# Mutating a minibinder against a Pseudoruegeria putative acetyltransferase

The target was a putative acetyltransferase from Pseudoruegeria.

Target sequence: MTASSASSPPDGGIRPARPADAPRLQAIACRAIDHGYRRFLGNKAVDYYLESGASDREVARHIAHATVAEGEDGLLGFYVVLEDLLHLLIVDPPAQGRGVGAQLLRAAEAAIAAEGHARARLEIHAGNEAAQRFYARHGWQDAGFLADPDGLARRLRMEKHL

Starting binder sequence: MAFFFFIKVSSYILLFLAFAQFLEENPDIDDSALDEFEDIDFDEADEEGRDMRELLRRLIRRFRRRRR

Folding the sequences together gives this model.
């Protein structure tokens, strides 16, 4: 019993974010962007974004709507849902590969359904094929590209009927 | 397995980062084209959209100064 509880985040580890979580969530987001987006978007763009404080502002802007996954030694990741939109899903790099992303995704889908939405939606960078495969494994379907100004970026929409 | 594949950030951040990368790849871009990019319409009713619009405009001003 105790061994199985210690090997994965417990269901009781999902909770609403508190204002005091902000510094840790901001740090998680910075690490995730730093670790995950340089290979797509280049070092200078990521440096500028992180140095500008924009990531910290984004987390602060949404913390009242965030839900965290908490492990034995601290916060592992979080999501933000805005109506039917999965706006953010971020897992601390050291916590990746342990099922935390799937746990957060299932909780986010349940939260969207609990608000009465028949459909959930999200948007990802089209070049992030690993994320696309992750969401597809969880029943999300490709819903086409957003029209980007001047064609500089490609944003893939995905949807899931709940 | 890739440690970053669970990461989903906002659509506005994706657009900003792609444009920032475009500028790094195109150091000789025409000033009139930069003027058009300064006017890219992020949703002004959305606080994140306004934040990203201001960040984009600051990036373009910095880019222009470096070329001179």
């Amino acid at each position: 019993m105790t061994a199985s509880s210690a090997s994965s985040p417990p269901d009781g580890g999902i909770r609403p974010a508190r204002p005091a979580d902000a510094p840790r969530l901001q740090a998680i987001a910075c690490r995730a962007i730093d670790h995950g987006y340089r290979r797509f978007l280049g070092n200078k763009a990521v440096d500028y974004y992180l140095e500008s404080g924009a990531s910290d502002r984004e987390v602060a802007r949404h913390i009242a709507h965030a839900t965290v996954a908490e492990g034995e030694d601290g916060l592992l990741g979080f999501y933000v849902v805005l109506e039917d939109l999965l706006h953010l899903l971020i897992v601390d790099p050291p916590a990746q590969g342990r099922g935390v992303g799937a746990q957060l995704l299932r909780a986010a889908e349940a939260a969207i359904a609990a608000e009465g939405h028949a459909r959930a939606r999200l948007e990802i960078h089209a070049g992030n094929e690993a994320a696309q495969r992750f969401y597809a494994r969880h029943g999300w379907q490709d819903a086409g590209f957003l029209a980007d100004p001047d064609g500089l970026a490609r944003r893939l929409r995905m949807e899931k009927h709940l | 397995m890739a440690f970053f594949f669970f990461i989903k950030v906002s659509s506005y951040i994706l657009l900003f980062l792609a444009f920032a990368q475009f500028l790094e790849e195109n150091p000789d871009i025409d000033d009139s084209a930069l003027d058009e990019f300064e006017d890219i319409d992020f949703d002004e009713a959305d606080e994140e959209g306004r934040d990203m619009r201001e960040l984009l405009r600051r990036l373009i001003r910095r880019f222009r100064r470096r070329r001179r």

All structures were computed rather than measured, so every effect on binding is a prediction.

## F5->G

F5->G was evaluated for its effect on binding, and the prediction was favorable. The starting binder had no reliable placement on the target, whereas this variant did, with the loop backbone at G5 hydrogen-bonding to target N128 and A131. Glycine's flexibility may have let the loop settle. This variant became the running best.

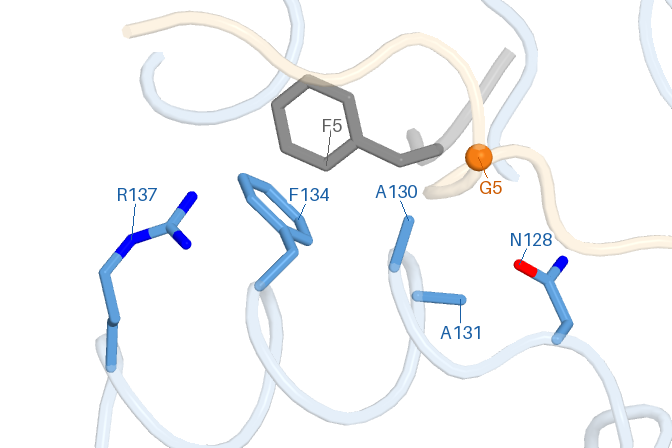
F5->G near target N128, A131 and F134, with the old side chain gray, the new residue orange and target residues blue. Here and below, any dashes link polar atoms that lie close in one sampled model; the text follows the consensus of the predictions, so the two can differ.

## F6->L

The predicted effect of F6->L on binding was neutral. In the loop, F6 had contacted target V91, G101, F134 and Y135, of which leucine kept only V91. Binder G5 lost its hydrogen bonds, perhaps offset by new contacts between binder K8 and target L86. The mutation was not kept.

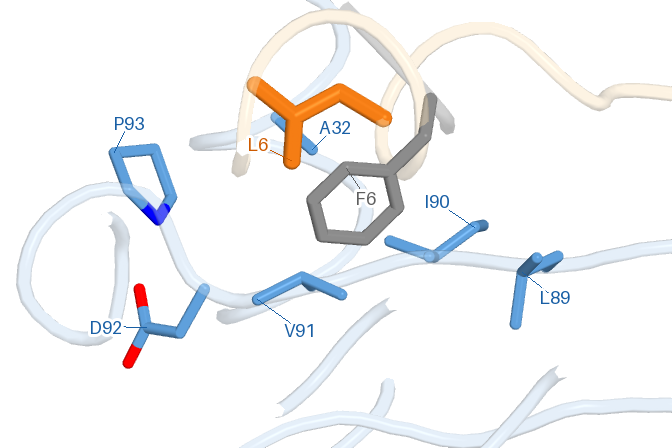
F6->L near target L89, I90 and V91, with the old binder superimposed on the new pose.

## K8->D

Given K8->D, the variant was expected to roughly equal the running best in binding. Aspartate gave up the loop lysine's packing and its hydrogen bonds to the backbone of target H87 and E123. Main-chain pairing with target L89 survived and may have mattered more than the side chain. K8 stayed.

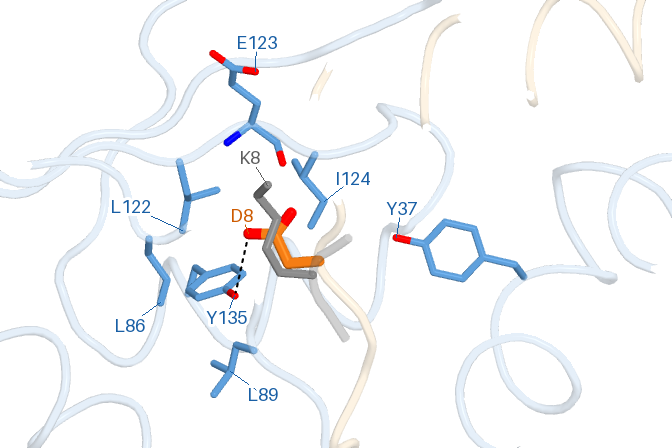
K8->D beside target L86, L89, L122 and E123.

## E47->D

In the models, E47->D appeared neutral for binding. E47, in helix 3, had rested against target R61, which the shorter aspartate scarcely reached. The conserved negative charge may have sufficed beside that arginine. The running best was unchanged.

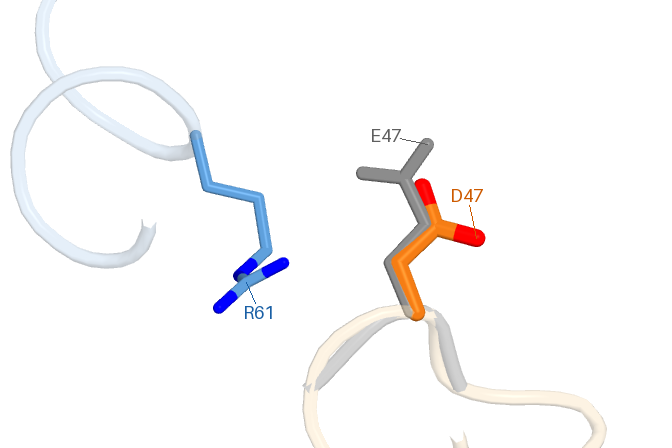
E47->D beside target R61.

## L15->F/E47->K/L59->F

For L15->F/E47->K/L59->F, predicted affinity was far lower than for the running best. The variant had no dependable pose and was discarded. Previously, binder L15 had grazed target D148 and R155, E47 had met target R61, and L59 had contacted target Y48. Lysine may have repelled R61, but that mutation was never tested alone.

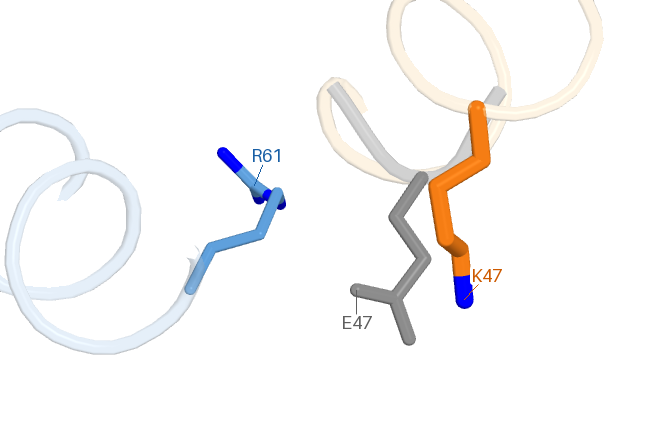
E47->K beside target R61, with the variant superimposed on the earlier pose.

## F37->M

Against the running best, the F37->M variant roughly tied on predicted affinity. The helix 2 phenylalanine had lain against target D150 and L152, while methionine only brushed D150. New helix 1 contacts with target E123, D150 and R155 possibly compensated. F37 was retained.

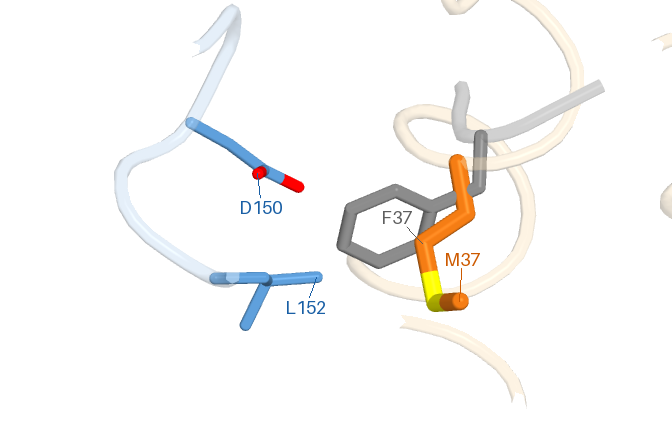
F37->M beside target D150 and L152.

## F6->Y/I7->V/A20->K

When F6->Y/I7->V/A20->K was evaluated for binding, the prediction was strongly unfavorable. The binder could no longer be placed reliably, and the variant was dropped. Binder F6 had touched target V91, G101 and F134, I7 target A32 and Y37, and A20 target A45. Added polarity or lost packing may have suited these largely nonpolar sites poorly, although the individual effects were unresolved.

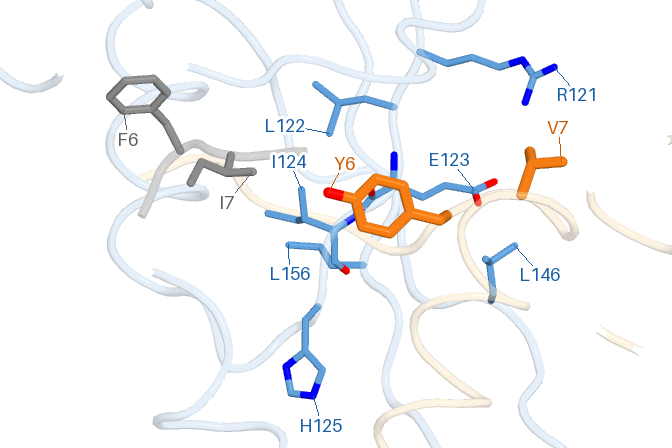
F6->Y/I7->V with target L122, E123 and I124, the variant superimposed on the earlier pose.

## F3->L/K8->L/F16->W

The modeled effect of F3->L/K8->L/F16->W on binding was severely detrimental. No credible pose remained, and the set was rejected. Binder F3 had contacted target R137, K8 the target strands around L89 and E123, and F16 target Y48 and Y49. Since position 8 had tolerated aspartate, suspicion fell more on the other mutations. Tryptophan, for instance, might have crowded the tyrosines.

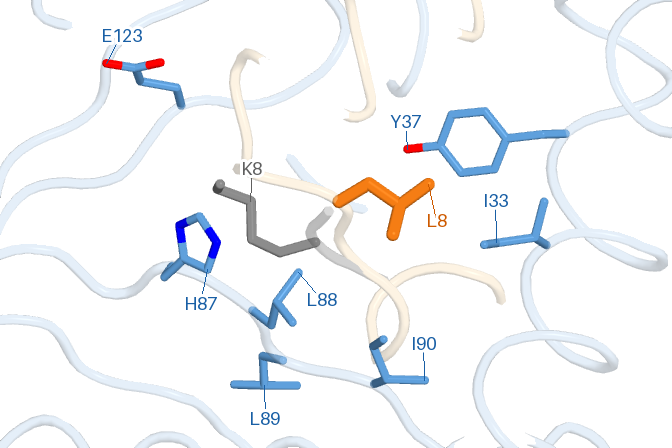
K8->L beside target H87, L88, L89 and E123.

## E48->T

Given E48->T, the variant was expected to far surpass the running best in binding. E48, in helix 3, had held its negative charge close to target E58. Uncharged threonine instead hydrogen-bonded to both E58 and R61. Replacing repulsion with hydrogen bonds probably explained the gain.

Elsewhere, binder K8 gained a hydrogen bond to target L86, and binder S11 engaged target E123 and R155, while G5 and F6 lost their backbone hydrogen bonds. This variant became the running best.

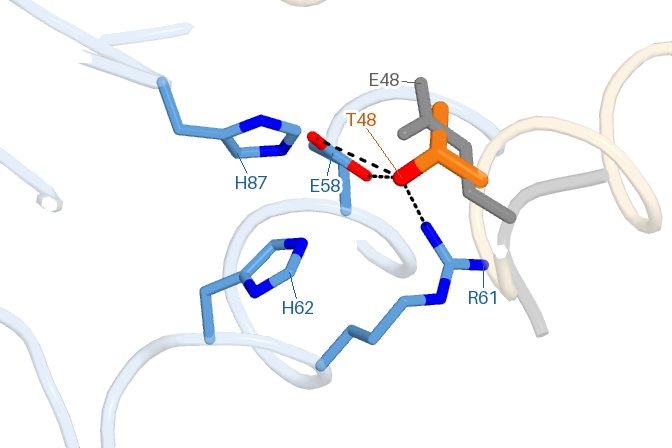
E48->T among target E58, R61, H62 and H87.

## Q21->N/I40->L/L59->Y

In the models, Q21->N/I40->L/L59->Y appeared to boost binding. N21, in helix 1, stayed against target L41 but lost glutamine's hydrogen bond to the backbone of target F40. Loop residue L40 settled against target P149, whereas isoleucine had only skimmed D150. Y59, like leucine before it, contacted target Y48. Better nonpolar or aromatic packing may have helped, but no single mutation could be credited. All three entered the running best.

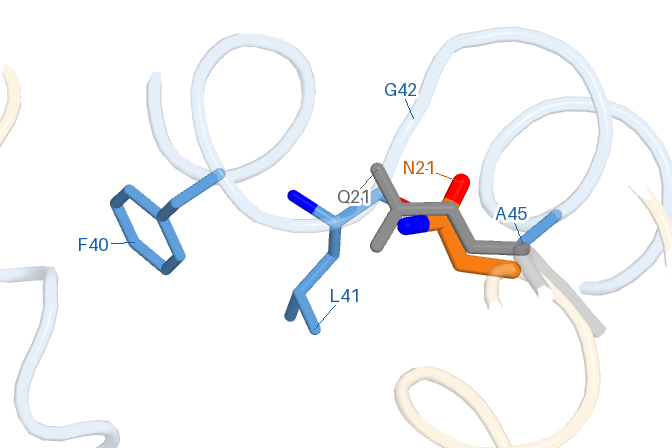
Q21->N beside target F40, L41, G42 and A45.

## F19->L

For F19->L, computed affinity was similar to that of the running best. Either side chain reached from helix 1 to target L152, suggesting that this hydrophobic contact needed no aromatic ring. F19 stayed.

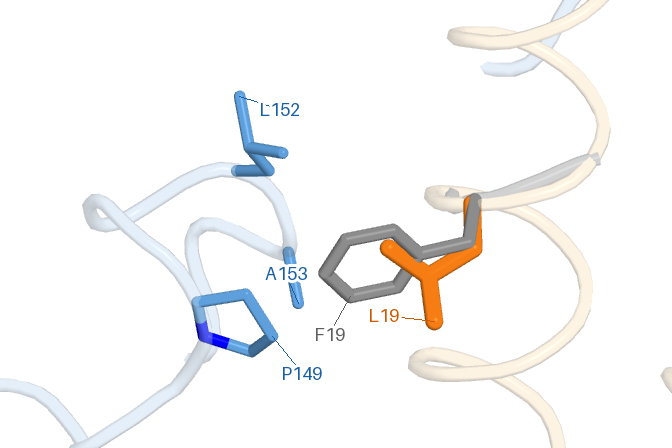
F19->L near target P149, L152 and A153.

## S10->P

Against the running best, the S10->P variant lost on predicted affinity. Loop residue S10 had formed a main-chain hydrogen bond with target H87. Proline, which has no amide hydrogen, lost that bond, and its packing against target E58, H87 and L88 apparently did not compensate. Binder R66 also approached the like-charged target K44. The mutation was rejected.

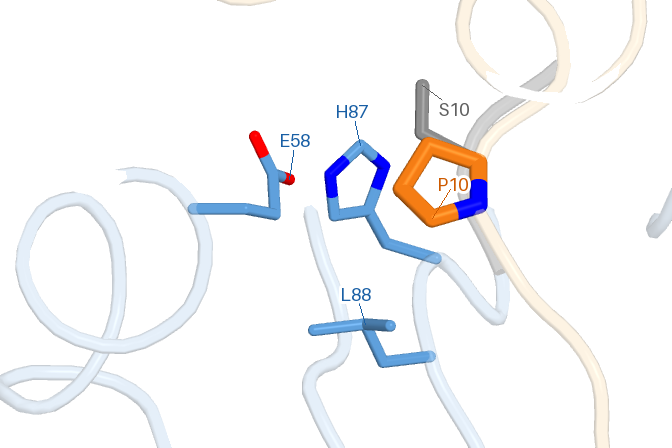
S10->P beside target E58, H87 and L88.

## F6->S

F6->S was evaluated for its effect on binding, and the prediction was neutral. Serine gave up the ring's contacts with target Q96, G101 and F134 but still touched V91, adding a main-chain hydrogen bond to it. That bond may have balanced the lost packing. F6 was retained.

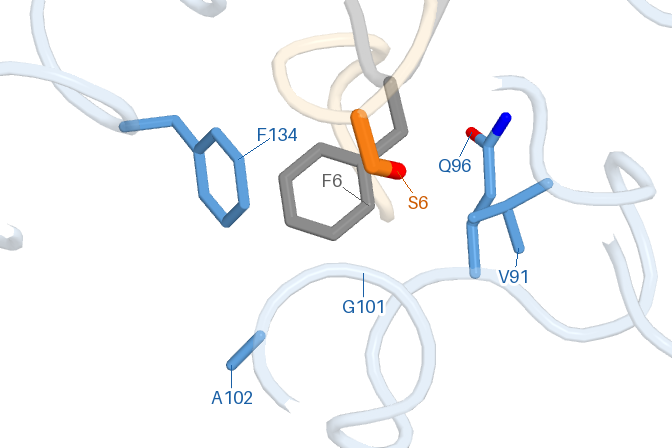
F6->S near target V91, Q96, G101 and F134.

## K8->A/S10->P/E36->R

The predicted effect of K8->A/S10->P/E36->R on binding was neutral. A8 kept the backbone pairing with target L89, while P10 again lacked the bond to target H87. In helix 2, R36 formed a salt bridge with target D150, where glutamate had made no lasting contact. This bridge, or the shift of binder F6 toward target A32, I33 and Y37, may have offset the proline's cost. The set was not adopted.

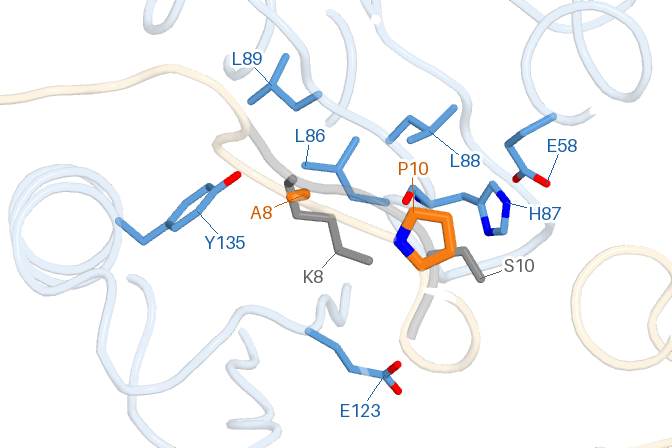
K8->A/S10->P beside target L86, H87, L88 and L89.

## L15->A

Given L15->A, the variant was expected to bind about as well as the running best. Alanine preserved this helix 1 position's contact with target R155, so leucine's extra bulk seemingly added little. L15 stayed.

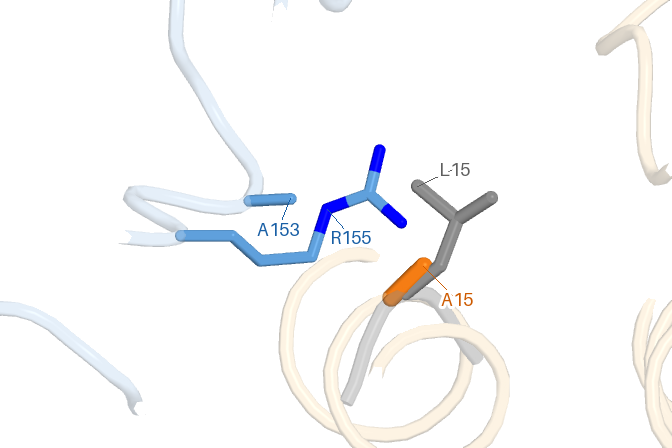
L15->A near target A153 and R155.

## F3->R/F16->M/R58->K

In the models, F3->R/F16->M/R58->K appeared to compromise binding severely. The variant lacked a trustworthy pose and was discarded. Binder F3 had rested on target G97 and F16 on target Y48 and Y49, while R58 had hardly reached Y48. This second failure involving F3 and F16 suggested that at least one mattered, but neither was mutated alone.

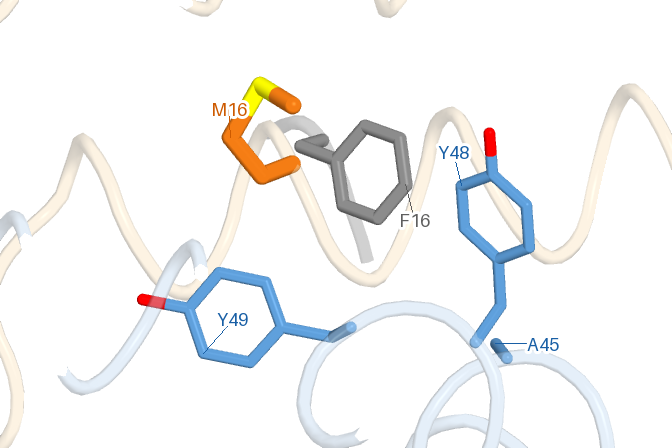
F16->M beside target A45, Y48 and Y49.

## A18->I

For A18->I, predicted affinity was close to that of the running best. In helix 1, isoleucine kept alanine's contact with target A153 and added H125, but binder L40 lost its packing against target P149. These changes may have canceled out, and A18 was retained.

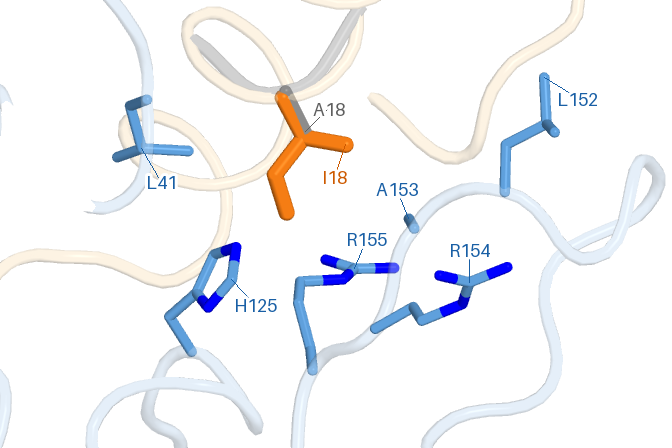
A18->I near target H125, A153 and R155.

## The final design and what the target favors

The best design overall carried F5->G/Q21->N/I40->L/E48->T/L59->Y. It had a confidently modeled interface and was predicted to bind far better than the start.

Final binder sequence: MAFFGFIKVSSYILLFLAFANFLEENPDIDDSALDEFEDLDFDEADETGRDMRELLRRYIRRFRRRRR

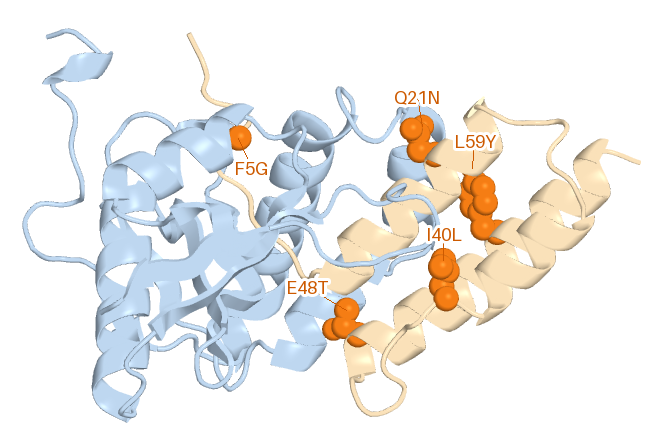
The final complex, with the target pale blue, the binder pale orange and side chains that differ from the start as orange spheres.

The predictions favored a binder loop with glycine at position 5 and main-chain hydrogen bonds from positions 8 and 10 to target L89 and H87. The side chains at positions 6 and 8 tolerated the single substitutions tried.

Hydrophobic residues carried much of the modeled interface. Binder I7, V9 and L14 gathered around target Y37, while binder I13, F16, L17, M52, L55 and Y59 covered target Y48 and Y49, although none of these was tested alone. Changing hydrophobic size at positions 15, 18, 19 and 37 made little predicted difference.

The clearest preference was for a small, uncharged hydrogen-bonding residue, threonine, at position 48 opposite target E58 and R61. Nearby, acidic binder E47 and D51 formed salt bridges with target R61, and D51 also with R57. The predictions argued against a negative charge at position 48, proline alone at position 10 and, less certainly, replacing F3 and F16 together, reversing the charge at position 47, or placing lysine at position 20.